Biochemist: The target is a putative glutaredoxin protein: MGIHVLVRTTPPCGYCVKTKALLDMKGLAYTTEDHETPERVEAFKNAGHRSFPRVFIDDELIGGFDELQAHLQDKSSGDDDF

The starting design is an antibody Fv: VH: QVQLQESGPGLVKPSETLSLTCTVSGFRARLNFLHWVRQAPGKGLEWLGVILGIDLTYYNTPFTSRLTISVDTSKNQFSLKLSSVTAADTAVYYCARQYRSYLDHWGQGTLVTVSS VL: EIVLTQSPDFQSVTPKEKVTITCRASQSVESYFHWYQQKPDQSPKLLIKHGTTLHSGIPSRFSGSGSGTDFTLTINSLEAEDAATYYCQQNLSLLSTFGQGTKLEIK

In silico complex, binder last:
Amino acid sequence: MGIHVLVRTTPPCGYCVKTKALLDMKGLAYTTEDHETPERVEAFKNAGHRSFPRVFIDDELIGGFDELQAHLQDKSSGDDDF
Amino acid sequence: QVQLQESGPGLVKPSETLSLTCTVSGFRARLNFLHWVRQAPGKGLEWLGVILGIDLTYYNTPFTSRLTISVDTSKNQFSLKLSSVTAADTAVYYCARQYRSYLDHWGQGTLVTVSS
Amino acid sequence: EIVLTQSPDFQSVTPKEKVTITCRASQSVESYFHWYQQKPDQSPKLLIKHGTTLHSGIPSRFSGSGSGTDFTLTINSLEAEDAATYYCQQNLSLLSTFGQGTKLEIK
């Protein structure tokens, strides 16, 4: 499962932080692409993206934090796994 | 069945540390975003802070020097410690779970009175 | 800090009437905005998600509208059990905030 996240760190992106935290908590490997410059932000918009973060799983856009959390709930055991 | 329950002393002396525990069931504390919120008598809700999983914390600005939120993964609990309390810290304290961006489940609340 | 200002602070209302409560954010919170209901001596409970979506089990007389900075909670035909304090919340920021609350009482 290949997870790639488009993020912004300047200015701070709260849901980018939350998305990384969710992935870290689940022990899932991911890569990020920071959009720090006006040129990269323009490319982001030109690709049709409207907000950070954008989460891809196996090259398919699934959305932001809310969509990622819903997707992971469908793909994993319940969080009461003892 | 998702549940949260606050526990701790109902009375704390001024200058001491207020210490509360939230016991959770139906989900793993270490895999969730967990909040503390308080409400002074007759007043509104005041957000205190959040822990994202085990050790990433964010605290409301007035509390950054006095507040610690932590998780005990083995007991499926998370805790609040508030140091150097005064009468202004008298409140009902709630723990709550975040799902997506909203707090979908809340504890019952526990009143803590700060008094000599 | 994102400040949420609710209006009114208090309203005395007659059953069956339409009630409108507003919440204004000091900066855009996008759709990371929620309404909670707190009845006397109870914990808050989630009422409306993302400004517009009713939480499971909430009666359809409740509705929410708005996005960005200006949000409205509407109760289309007030019932006696709706006497409560209503809070808005933003959770866009890493530091979440609540509005000061709007208390509804029945005449």

How does it sit?

Structural biologist: The structures and binding outcomes here are all in silico predictions, not measurements. Numbering runs sequentially along the heavy chain (HC), light chain (LC) and target. The Fv covers a helical surface, with LC loops around target Tyr15 and Lys18, and HC loops against target Ala21, Met25, Phe65, Asp66 and Gln69. This design is our first reference.

Biochemist: What does HC Leu52Lys do?

Structural biologist: The modelled interface deteriorates sharply. This CDR-H2 leucine rests against target Ala21, and the mutant has no reliable pose. A charge probably suits that nonpolar spot poorly.

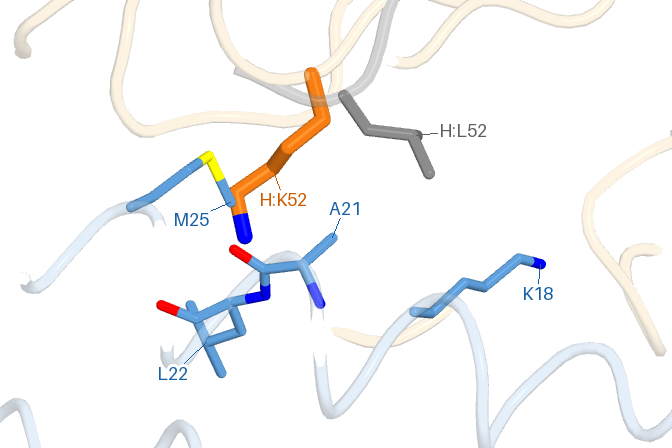
HC Leu52Lys overlaid on the reference pose, with the old side chain gray, the new one orange, and target Lys18, Ala21, Leu22 and Met25 blue. Here and below, any dashes link polar atoms that lie close in one sampled model; the text follows the consensus of the predictions, so the two can differ.

Biochemist: And LC Leu92Tyr?

Structural biologist: The modelled interface is essentially unchanged. In CDR-L3, leucine lies against target Tyr15, whereas tyrosine only grazes target Gly14, Tyr15 and Lys18. A new backbone hydrogen bond from LC Ser93 to target Lys18 may compensate. Leucine stays.

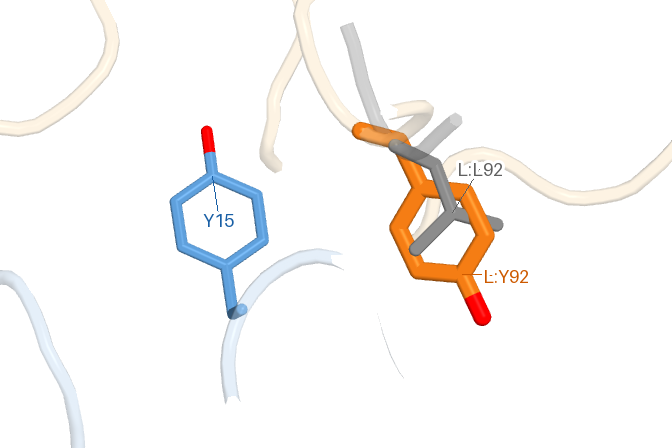
LC Leu92Tyr beside target Tyr15.

Biochemist: What about LC Tyr32Met?

Structural biologist: It brings a large deterioration. The CDR-L1 tyrosine leans on target Tyr15, and with methionine no dependable pose emerges. A flexible chain may be a poor substitute for a flat ring.

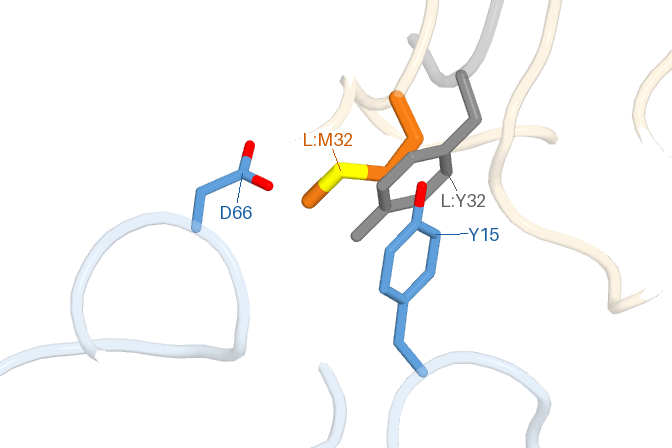
LC Tyr32Met with target Tyr15 and Asp66.

Biochemist: How does HC Tyr99Lys fare?

Structural biologist: The modelled interface deteriorates greatly. This CDR-H3 tyrosine lies along target Gln69 and hydrogen-bonds to target Gln73. Lysine presumably cannot do both jobs, though its placement is uncertain.

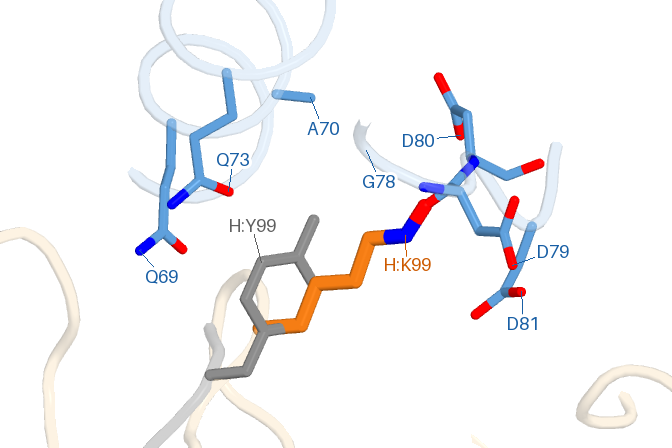
HC Tyr99Lys with target residues including Gln69, Ala70 and Gln73.

Biochemist: And HC Leu52Val?

Structural biologist: The deterioration is severe, leaving no trustworthy pose. Valine is nonpolar but may be too short to reach target Ala21. Taken with the lysine mutant, this suggests that both shape and hydrophobicity matter.

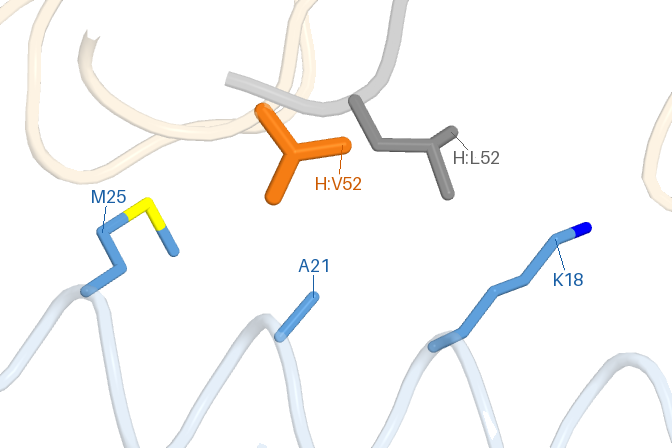
HC Leu52Val with target Lys18, Ala21 and Met25.

Biochemist: What happens with HC Phe33Asp?

Structural biologist: The modelled interface deteriorates steeply. The CDR-H1 ring nestles among target Lys18, Ala21, Met25 and Phe65, while the mutant cannot be placed with confidence. Aspartate likely leaves a gap and puts charge on a largely greasy patch.

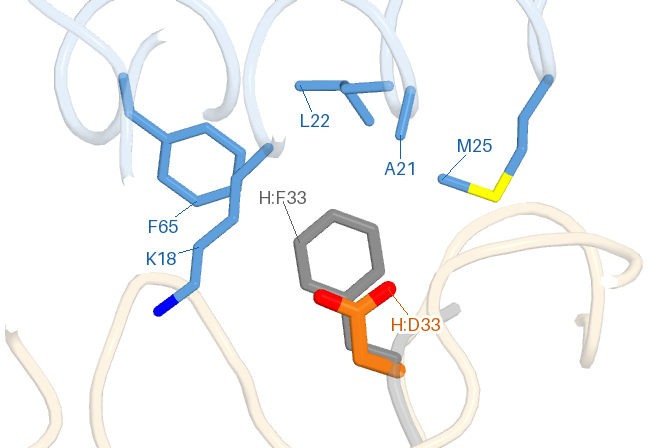
HC Phe33Asp overlaid on the reference pose, with target Lys18, Ala21, Leu22, Met25 and Phe65.

Biochemist: And HC Phe27Tyr?

Structural biologist: The modelled interface holds level. Neither ring makes a lasting target contact from this CDR-H1 position, which probably explains why the hydroxyl matters little. The swap is not kept.

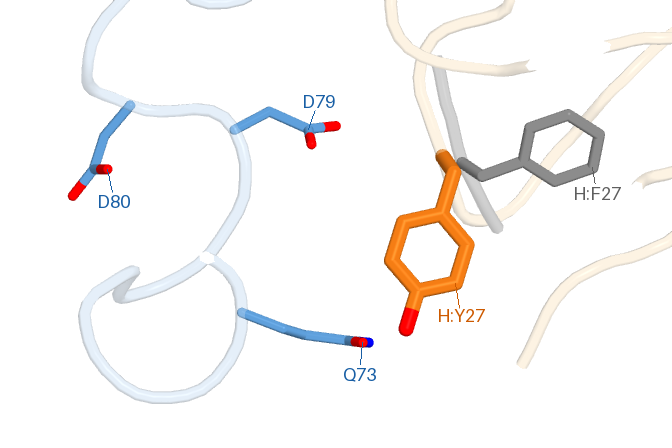
HC Phe27Tyr with target Gln73, Asp79 and Asp80.

Biochemist: What comes of LC His50Phe?

Structural biologist: The modelled interface deteriorates. The CDR-L2 histidine hydrogen-bonds to target Asp66, whereas phenylalanine merely presses against it, plausibly a poorer match for a carboxylate. Elsewhere, LC Asn91 gains a hydrogen bond to target Lys18, and HC Arg28 loses contact with target Phe82.

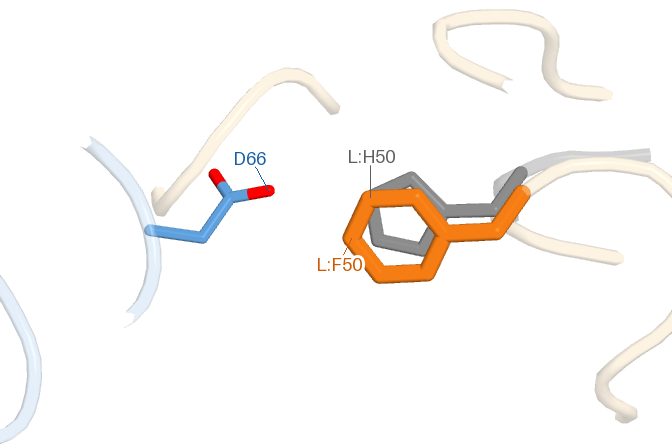
LC His50Phe beside target Asp66.

Biochemist: How about HC Arg28Leu?

Structural biologist: The modelled interface improves, and this mutant becomes the reference. The CDR-H1 arginine touches Asp80 and Phe82 in the target's tail and hydrogen-bonds to the backbone of target Asp81. Leucine has no persistent contact, while HC Tyr58 now meets target Val17. The tail contacts seem dispensable, but the contacts alone do not clearly explain the gain.

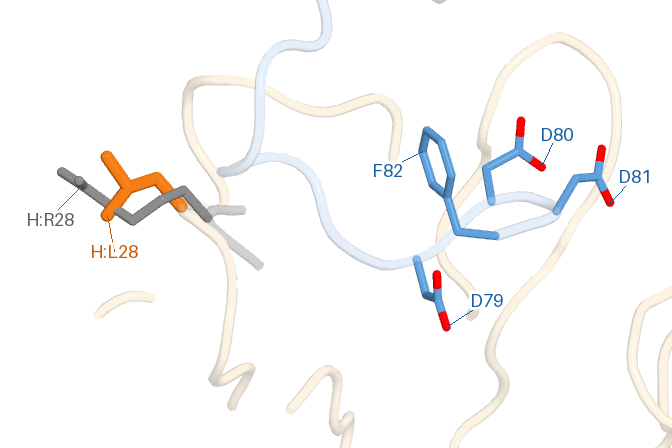
HC Arg28Leu with target Asp79, Asp80, Asp81 and Phe82.

Biochemist: What does HC Ser101Phe do?

Structural biologist: The modelled interface deteriorates heavily. The small CDR-H3 serine sits against target Tyr15. A bulky ring probably crowds that space, although the mutant offers no reliable pose to inspect.

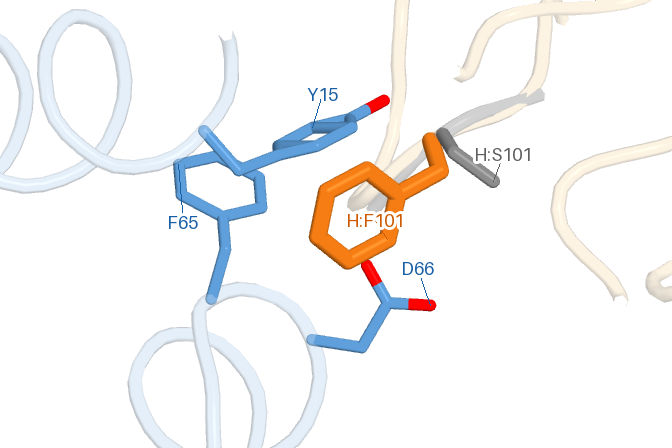
HC Ser101Phe overlaid on the reference pose, with target Tyr15, Phe65 and Asp66.

Biochemist: And HC Arg100Glu?

Structural biologist: This swap improves the modelled interface and joins HC Arg28Leu in the reference. Like arginine, the CDR-H3 glutamate contacts target Asp66 and makes a backbone hydrogen bond to target Gln69. However, it brings negative charge close to that aspartate, the pose shifts, and LC His50 loses its hydrogen bond to target Asp66. Like charges should repel, so these contacts leave the improvement unexplained.

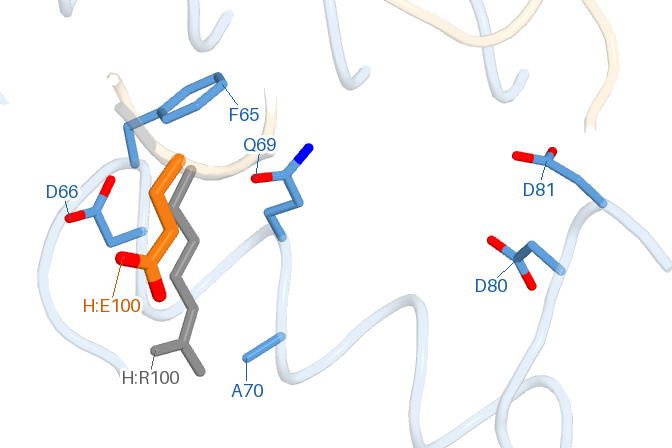
HC Arg100Glu with target residues including Phe65, Asp66 and Gln69.

Biochemist: What about HC Ser101Glu?

Structural biologist: A large deterioration follows. In the current reference, serine only brushes target Tyr15 and Asp66, yet glutamate leaves no convincing pose. Repulsion from that aspartate may contribute, but size is the likelier problem shared with phenylalanine.

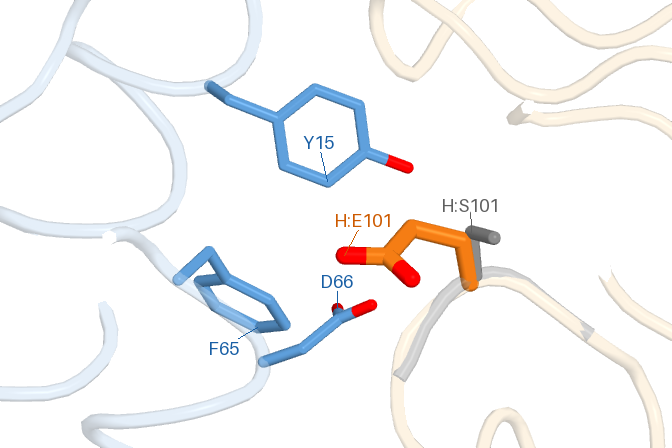
HC Ser101Glu overlaid on the reference pose, with target Tyr15, Phe65 and Asp66.

Biochemist: How does LC Asn91Asp fare?

Structural biologist: The modelled interface improves, so the reference takes on this swap too. The CDR-L3 asparagine makes backbone hydrogen bonds to target Tyr15 and Lys18. Aspartate hydrogen-bonds to that tyrosine and forms a salt bridge with the lysine, while HC Gln98 gains a hydrogen bond to target Tyr15. Adding a complementary charge without extra bulk is probably what helps.

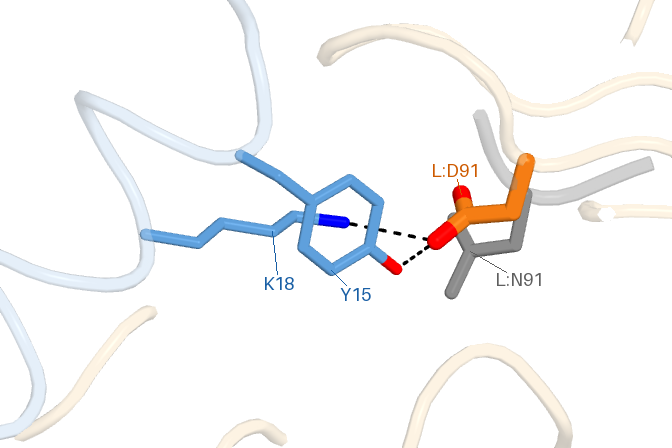
LC Asn91Asp with target Tyr15 and Lys18.

Biochemist: And LC Tyr32Phe?

Structural biologist: The modelled interface stays about the same, and tyrosine is retained. Either ring rests on target Tyr15. The mutant adds contacts from HC Phe33 to target Leu22 and HC Tyr58 to target Val17, plus a hydrogen bond from HC Gln98 to target Lys18. Set beside the methionine mutant, it suggests that the ring matters more than the hydroxyl.

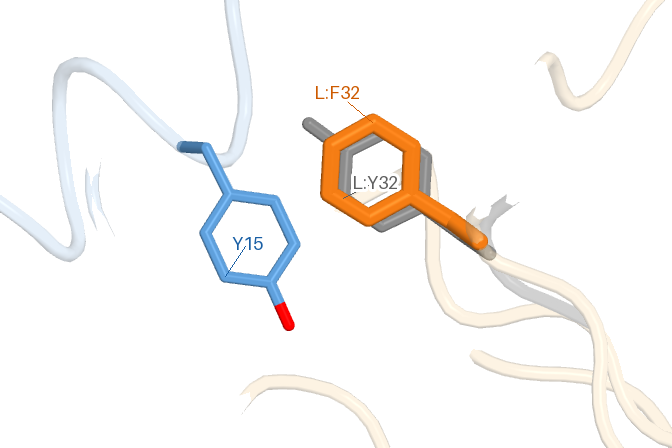
LC Tyr32Phe beside target Tyr15.

Biochemist: What happens with HC Tyr58Ala?

Structural biologist: There is no appreciable change, so the reference stands. This CDR-H2 tyrosine only skims target Val17 in the reference, and alanine makes no consistent contact, so the ring appears peripheral. HC Phe33 picks up target Leu22, while HC Leu52 loses target Ala21.

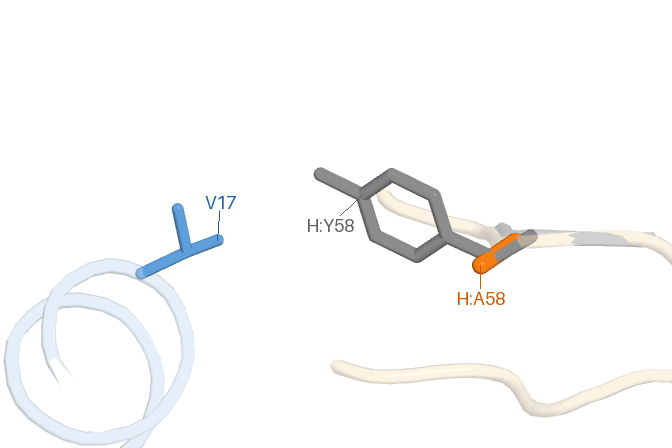
HC Tyr58Ala beside target Val17.

Biochemist: And LC Leu92Tyr on the current reference?

Structural biologist: Again the modelled interface holds steady, and leucine stays. Leucine now lightly touches target Tyr15, and tyrosine makes only glancing contact with target Arg8, Gly14 and Tyr15. HC Tyr58 settles against target Val17, LC Asp91 against target Tyr15, and HC Gln98 hydrogen-bonds to target Lys18, all without clear benefit.

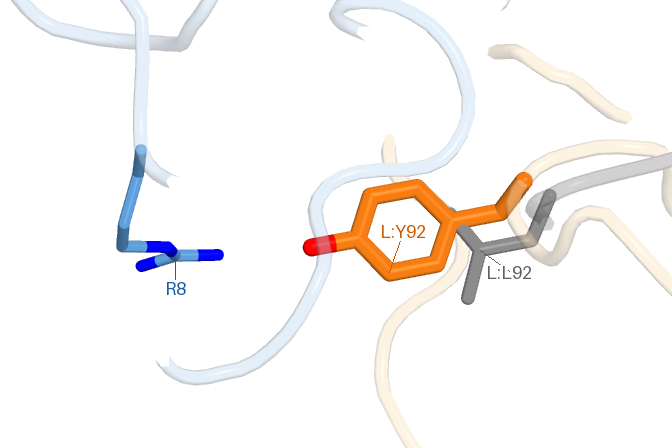
LC Leu92Tyr with target Arg8.

Biochemist: Which design comes out best overall?

Structural biologist: The one carrying HC Arg28Leu/HC Arg100Glu/LC Asn91Asp: VH: QVQLQESGPGLVKPSETLSLTCTVSGFLARLNFLHWVRQAPGKGLEWLGVILGIDLTYYNTPFTSRLTISVDTSKNQFSLKLSSVTAADTAVYYCARQYESYLDHWGQGTLVTVSS VL: EIVLTQSPDFQSVTPKEKVTITCRASQSVESYFHWYQQKPDQSPKLLIKHGTTLHSGIPSRFSGSGSGTDFTLTINSLEAEDAATYYCQQDLSLLSTFGQGTKLEIK

Its modelled interface is greatly improved over the start and is predicted with confidence.

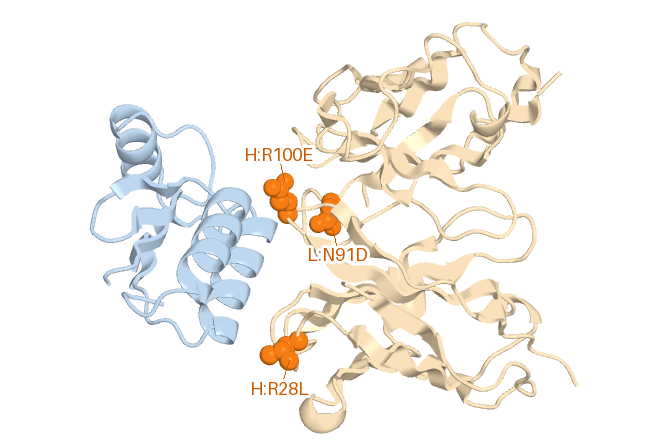
The final complex, with the target pale blue, the binder pale orange and the side chains that differ from the start as orange spheres.

Biochemist: So what does this target want from a binder?

Structural biologist: The predictions favor a nonpolar core, with a ring at HC 33 among target Lys18, Ala21, Met25 and Phe65, and leucine at HC 52 beside target Ala21. HC Leu31 covers target Met25, and LC Leu94 covers target Gly14, Val17 and Lys18, though no swap tests either.

Around target Tyr15 and Lys18, they favor an aromatic ring at LC 32, aspartate at LC 91 and a small residue at HC 101. Across the site, HC Tyr99 engages target Gln69 and Gln73. Leucine at HC 28 and glutamate at HC 100 are preferred to arginine, for reasons that remain unclear.

The predictions argue against charged or shortened side chains in the nonpolar core, bulk at HC 101, and losing the rings at LC 32 or HC 99. At least in the starting pose, they also disfavor phenylalanine at LC 50, against target Asp66.